Varying a minibinder against a Pseudonocardiaceae thioredoxin

The target is the thiol reductase thioredoxin from Pseudonocardiaceae.

Target sequence: MYARVGPVGAWSGVVRCPRCRRRNRVPGAGTGVPVCGTCRHVLPWITAAGDDDFAAVADQATLPVIVGLWAPWCGLSWAARMVLERAALARPGQVKLVEVDVAVAPRQVQRFAVRMVPTLLVLRSGRPVARRHGVLSAPESRHWLDETVGPEPRR

Starting binder sequence: LRKLTEEEKEEIIDEYLEEAKEGKKEAKKQLKELKKTNPELYEEFAPYYNGDPEALRKLMKKLLDSLDED

The two are predicted to dock like this:
């Protein structure tokens, strides 16, 4: 699932319901958690932000926010993005994944003192509470998210 | 999430590699603009290039295989 126009799983604000598999559009900003329009199951929340909307998309979010800072020309960023999107899919209603392209977000790069890509942050109410650099394996990502956000939902 | 089949892993990897190729092509345009509009940001992040698709495929496979581990 990626943040671009594409097939099922593209992250242009569209996600599949983990229960009924129907595609649902999720907003960039808002309180609460998105739910499937068909079966009312809680949805994964993956979106993108740049400098102009980061406050609304990430800082004002009521869920814990995972911020992935990527560069499109960096292959390691794409590997990190793959792992983290899958981790967010496993935690519907528990996290919001916000993907940030450093080329169009210099204010967030400066604010969070981001000096390398890929970089991962966890924000709570706009405050960074955890940071990691580089590509995490799936067990490393799971462990880190369990500690910073909470365990995956049962089944 | 249930365990991925090998076919599903290859499909996921292929999708991400295609997006990486598209992103790299688009990023060339973005880097030209960034060099003009924010040269400090350009100098900081332009060198984070690693674009060998075969190495990236191997890394992605290793990462997806790690989902099967504890």
């Amino acid at each position: 699932m990626y943040a671009r126009v594409g097939p099922v799983g593209a992250w242009s604000g569209v996600v599949r319901c983990p229960r009924c598999r129907r595609r649902n559009r999720v907003p960039g900003a808002g309180t609460g958690v998105p739910v499937c329009g068909t079966c009312r199951h809680v949805l994964p929340w993956i979106t993108a932000a740049g400098d102009d909307d980061f406050a609304a998309v990430a800082d004002q979010a009521t869920l814990p926010v995972i911020v992935g800072l990527w560069a499109p020309w960096c292959g390691l960023s794409w590997a990190a993005r793959m792992v983290l999107e899958r981790a967010a899919l496993a935690r519907p209603g528990q996290v919001k994944l916000v993907e940030v392209d450093v080329a169009v977000a210099p204010r967030q790069v400066q604010r969070f003192a981001v000096r390398m890509v890929p970089t991962l942050l966890v924000l709570r109410s706009g405050r960074p509470v955890a940071r990691r650099h580089g590509v995490l394996s799936a067990p490393e990502s799971r462990h880190w998210l369990d500690e910073t956000v909470g365990p995956e939902p049962r089944r | 999430l249930r365990k991925l089949t090998e076919e599903e892993k290859e499909e996921i990897i292929d999708e991400y590699l295609e997006e990486a190729k598209e992103g790299k092509k688009e990023a060339k345009k973005q880097l030209k603009e960034l060099k003009k509009t924010n040269p400090e940001l350009y100098e900081e992040f332009a060198p984070y290039y690693n674009g060998d698709p075969e190495a990236l495929r191997k890394l992605m496979k290793k990462l997806l295989d790690s989902l099967d581990e504890d």

All structures and binding outcomes described here were predicted by computer rather than measured.

1. The first step changed L to E at position 67, in the binder's third helix, and was expected to enhance affinity. The leucine had rested against the target's A138. Glutamate kept that contact and added a salt bridge to the target's R86. Pairing a negative side chain with this arginine probably explained the gain, and the variant became the parent, the design on which the next substitution was made.

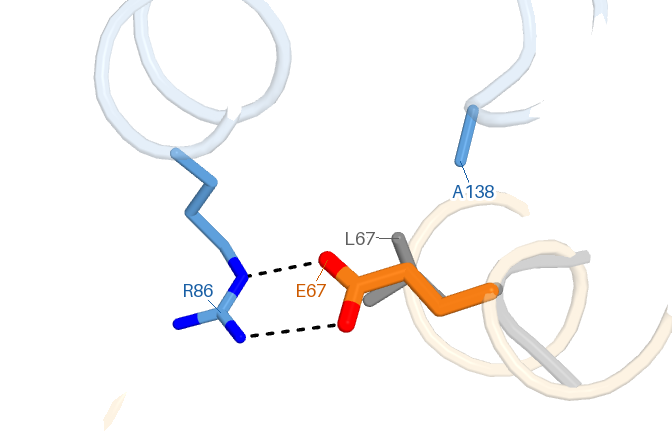
L to E at position 67, with the old side chain in gray, the new one in orange and target residues R86 and A138 in blue. These views use one predicted model apiece and draw its polar contacts as dashes; the discussion ignores those that don't recur across predictions.

2. Changing E to I at position 67 gave a far poorer predicted binder. Isoleucine still reached the target's A138, but it could not form the salt bridge to R86, and the binder's L1 also lost contact with the target's R86 and A90. With leucine and isoleucine both behind glutamate, charge seemed to be what counted here. The parent kept E67.

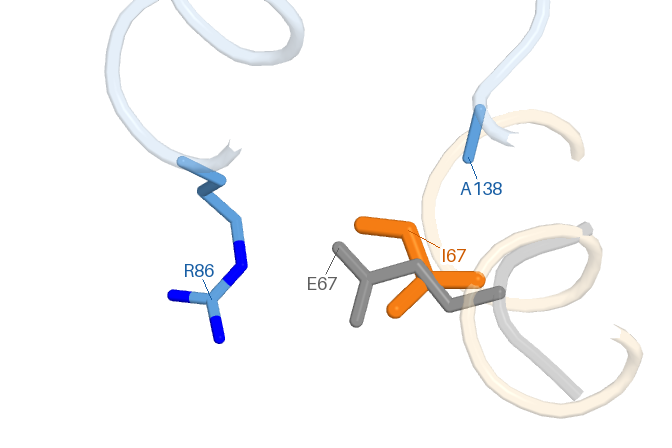
E to I at position 67, shown with target residues R86 and A138.

3. In the first helix, Y to V at position 16 was predicted to be harmless, though no improvement. The tyrosine had lain against the target's M82 and E85, making a hydrogen bond to the latter. The smaller valine gave up E85, stayed with M82 and picked up the target's W78. The new nonpolar contact may have offset the lost bond, and the substitution was not carried forward.

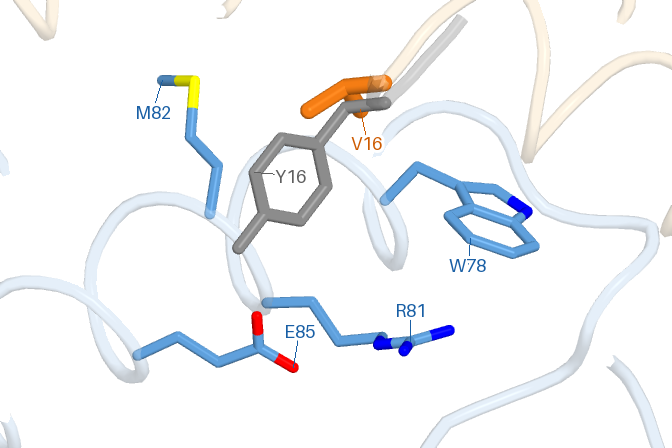
Y to V at position 16, beside the target's W78, R81, M82 and E85.

4. A variant with L to F at position 4, in the binder's opening loop, scored below the parent. Both side chains touched the target's R86, so the larger ring found no new partner. Meanwhile the binder's L1 lost the target's R86 and L89, and the binder's N50 lost a backbone hydrogen bond to the target's G75. The extra bulk may have shifted how the binder sat, and leucine stayed.

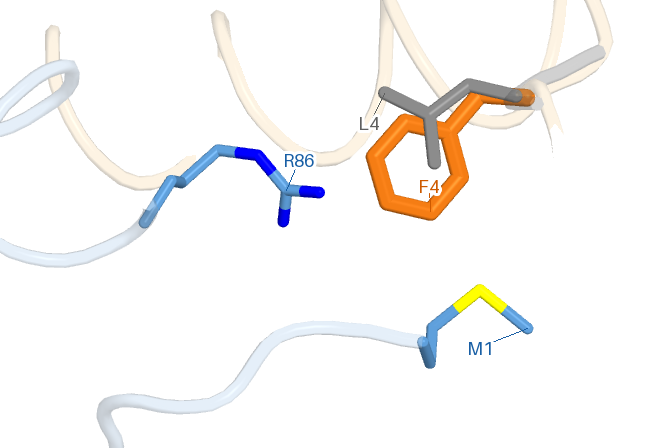
L to F at position 4, with M1 and R86 of the target.

5. Substituting S to V at position 66, in the third helix, was expected to reduce affinity. The serine had made a hydrogen bond to the backbone of the target's A138. Valine, which has no hydroxyl, leaned on the target's P139 instead, and the binder's L1 and N50 lost contacts elsewhere. A nonpolar contact was apparently a poor trade for that bond, so the parent was unchanged.

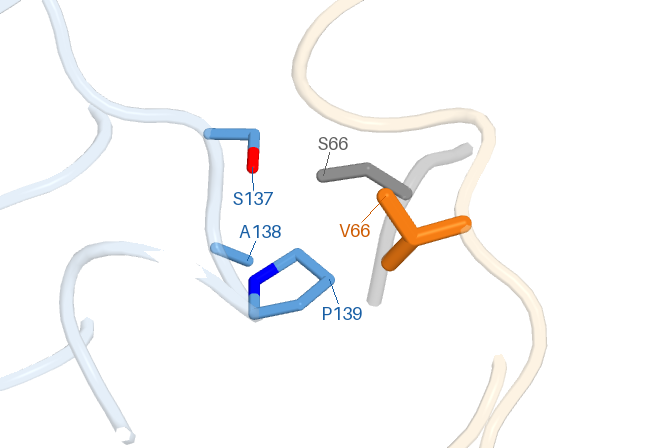
S to V at position 66, near target residues S137, A138 and P139.

6. In the second helix, F to L at position 45 was predicted to be harmful. The phenylalanine had nestled among the target's V102, V109, V114, R115, M116 and V117, while its backbone formed a hydrogen bond to W73. Of these, leucine held only V102, M116 and V117, and the binder's nearby Y48 lost its hydrogen bond as well. Leucine is hydrophobic too, but it was probably too small to fill this largely nonpolar patch. F45 was retained.

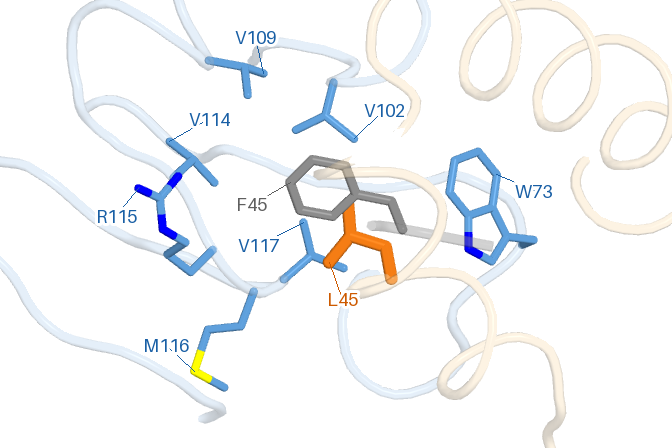
F to L at position 45, among the target's W73, V102, V109, V114, R115, M116 and V117.

7. Back in the third helix, S to Y at position 66 made a poorer predicted binder. The ring lay along the target's S137 and P139, but the hydrogen bond to the A138 backbone was gone. Tyrosine carries a hydroxyl, though much farther from the main chain than serine's. Since valine had lost the same bond, the position appeared to suit a short hydrogen bond donor, and serine remained.

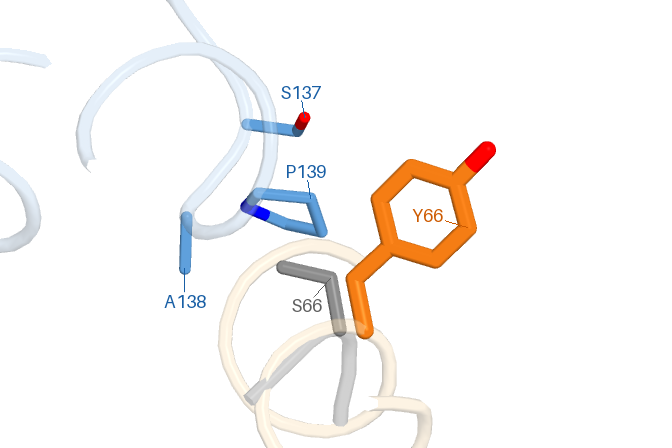
S to Y at position 66, alongside S137, A138 and P139 of the target.

8. The substitution of K to I at position 24, in the first helix, was expected to enhance affinity greatly. The lysine had only grazed the target's P72, whereas isoleucine settled against the target's W73 and W78. Tryptophan rings offer broad nonpolar surfaces, which a branched hydrocarbon probably covered better than a flexible, charged chain could. Although the binder's L4 and N50 gave up some contacts, this variant became the new parent, carrying both I24 and E67.

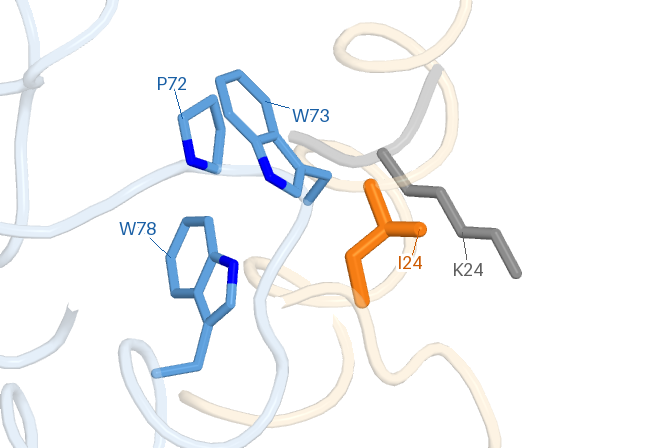
K to I at position 24, with target residues P72, W73 and W78.

9. With Y to E at position 48, in the second helix, the design scored far below the parent. The tyrosine had covered the target's C74, M116 and V117 and formed a hydrogen bond to the backbone of R115. Glutamate did none of this and made only faint contact with the target's W73. The likely cost was losing both the ring and its hydroxyl at a nonpolar surface with little to offer a charge. The substitution was dropped.

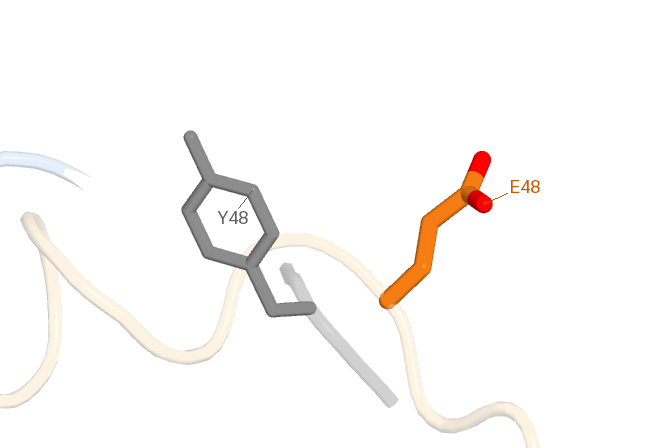
Y to E at position 48, with the old binder laid onto the new pose and no target residue close enough to be drawn.

10. Exchanging L to I at position 41, also in the second helix, left predicted affinity about where it was. Leucine had touched the target's A103 and V109, and isoleucine kept V109 while trading A103 for P106. The two side chains have the same size and similar hydrophobicity, so this surface seemed indifferent to where the chain branched. The parent kept its leucine.

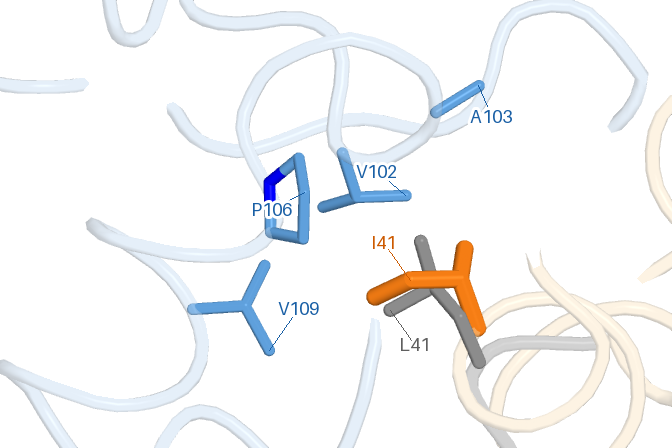
L to I at position 41, next to the target's V102, A103, P106 and V109.

11. In the loop after the second helix, Y to D at position 49 scored level with the parent. The tyrosine had rested on the target's W73, which aspartate scarcely reached. Next door, the binder's N50 lost its backbone hydrogen bond with W73 but gained bonds to the backbone of the target's G75 and L76. This rearrangement may have compensated for the missing ring. The variant was not taken forward.

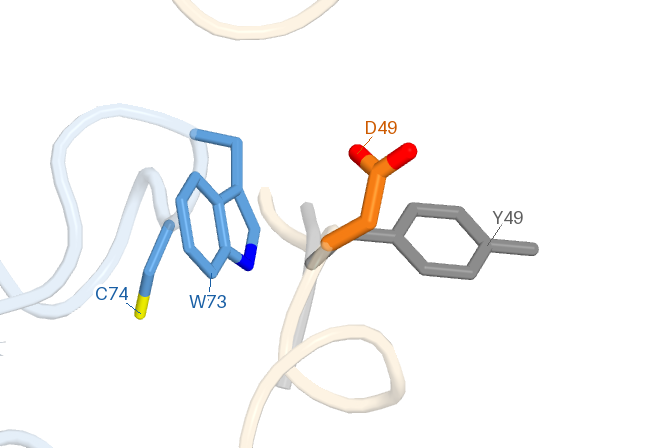
Y to D at position 49, shown with W73 and C74 of the target.

12. The change of L to M at position 31, in the first helix, was predicted to be very harmful. Both residues contacted the target's W73, and the only loss was between the binder's I24 and the target's W78. The longer, more flexible methionine might have disturbed the fit around the tryptophans, but the contacts did not fully explain so large a drop. L31 stayed in place.

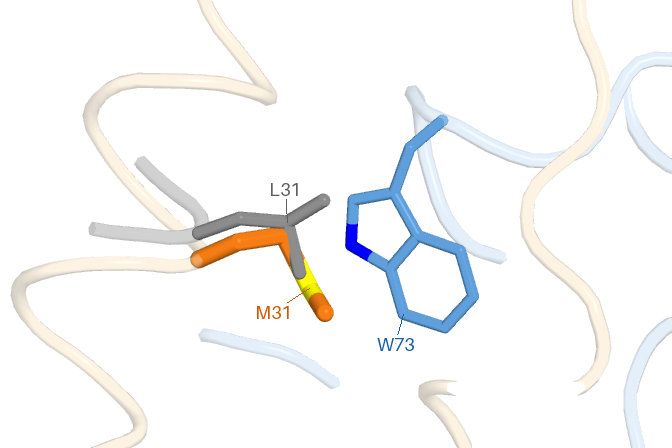
L to M at position 31, beside the target's W73.

13. One residue earlier in the same helix, Q to Y at position 30 was expected to reduce affinity sharply. The glutamine had sat at the edge of contact with the target's P72 and D101. Tyrosine reached the target's A103 and made a hydrogen bond to its backbone, but the binder's L41 lost the target's A103 and V109, and the binder's I24 again parted from W78. The bulky ring seemed to win its contacts at its neighbors' expense, and it was discarded.

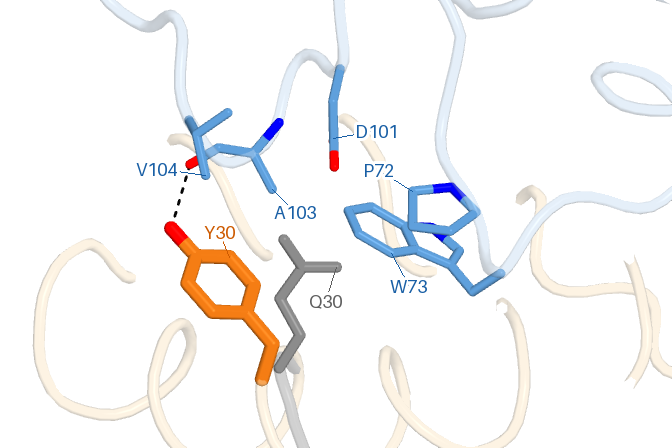
Q to Y at position 30, with target residues P72, W73, D101, A103 and V104.

14. Trimming A to G at position 27, in the first helix, produced a better predicted binder. Alanine's methyl group had pressed against the target's P72 and W73, while glycine only brushed them, and no contacts changed elsewhere. Glycine usually costs a helix some stability, and the contacts gave no clear reason for the gain. One possibility is that removing the methyl relieved crowding near W73. G27 joined I24 and E67 in the parent.

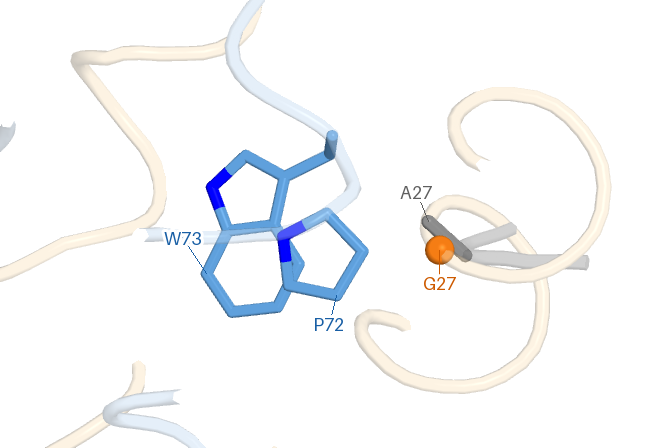
A to G at position 27, near P72 and W73 of the target.

15. Returning to the loop, Y to A at position 49 was predicted to be harmless and brought no gain. Alanine still touched the target's W73, and the binder's N50 again picked up hydrogen bonds to the backbone of the target's G75 and L76. Together with the aspartate variant, this suggested that the ring at position 49 was dispensable, in contrast to the one at position 48. The parent stayed as it was.

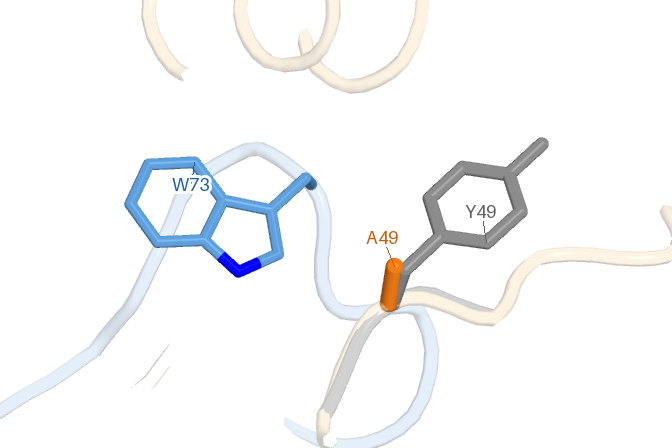
Y to A at position 49, shown with target residue W73.

16. In the opening loop, R to K at position 2 made no appreciable difference to predicted affinity. The arginine had made only glancing contact with the target's R155, and lysine had no consistent partner. A swap that preserved the charge at the fringe of the interface probably had little to disturb, and it was not kept.

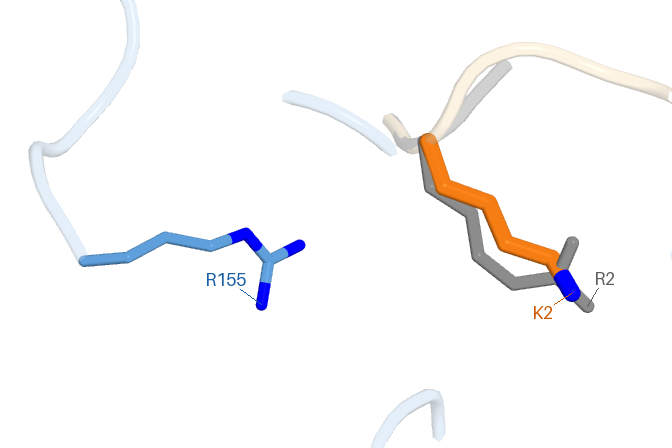
R to K at position 2, with the target's R155.

The best design overall was the one from step 14, combining L to E at position 67, K to I at position 24 and A to G at position 27. It scored far above the starting binder, and its interface was predicted with confidence.

Final binder sequence: LRKLTEEEKEEIIDEYLEEAKEGIKEGKKQLKELKKTNPELYEEFAPYYNGDPEALRKLMKKLLDSEDED

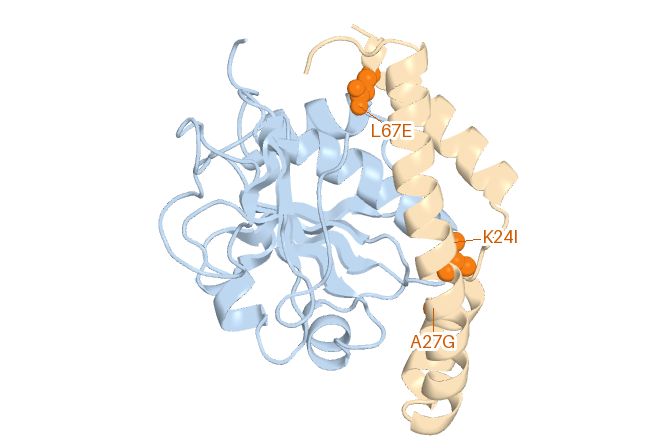
The whole final complex, with the target in pale blue, the binder in pale orange and the side chains that differ from the start as orange spheres.

Against this target, the predictions favor well-fitted hydrophobic side chains on two patches. At the target's W73 and W78, they prefer isoleucine at binder position 24 and leucine at 31, with glycine between them at 27. Around the target's M116 and V117, they prefer the binder's aromatic F45 and Y48. Polar contacts from the third helix complete the favored interface: a glutamate at 67 to pair with the target's R86, and a serine at 66 to bond with the backbone of the target's A138.

Binder positions 2, 16, 41 and 49 tolerated the substitutions tried. The predictions argue against a smaller side chain at 45, an acid in place of the ring at 48, nonpolar residues at 67 and losing the short hydroxyl at 66. They also disfavor methionine at 31 and bulky rings at 4 and 30, each of which touched the target while other binder residues lost contacts.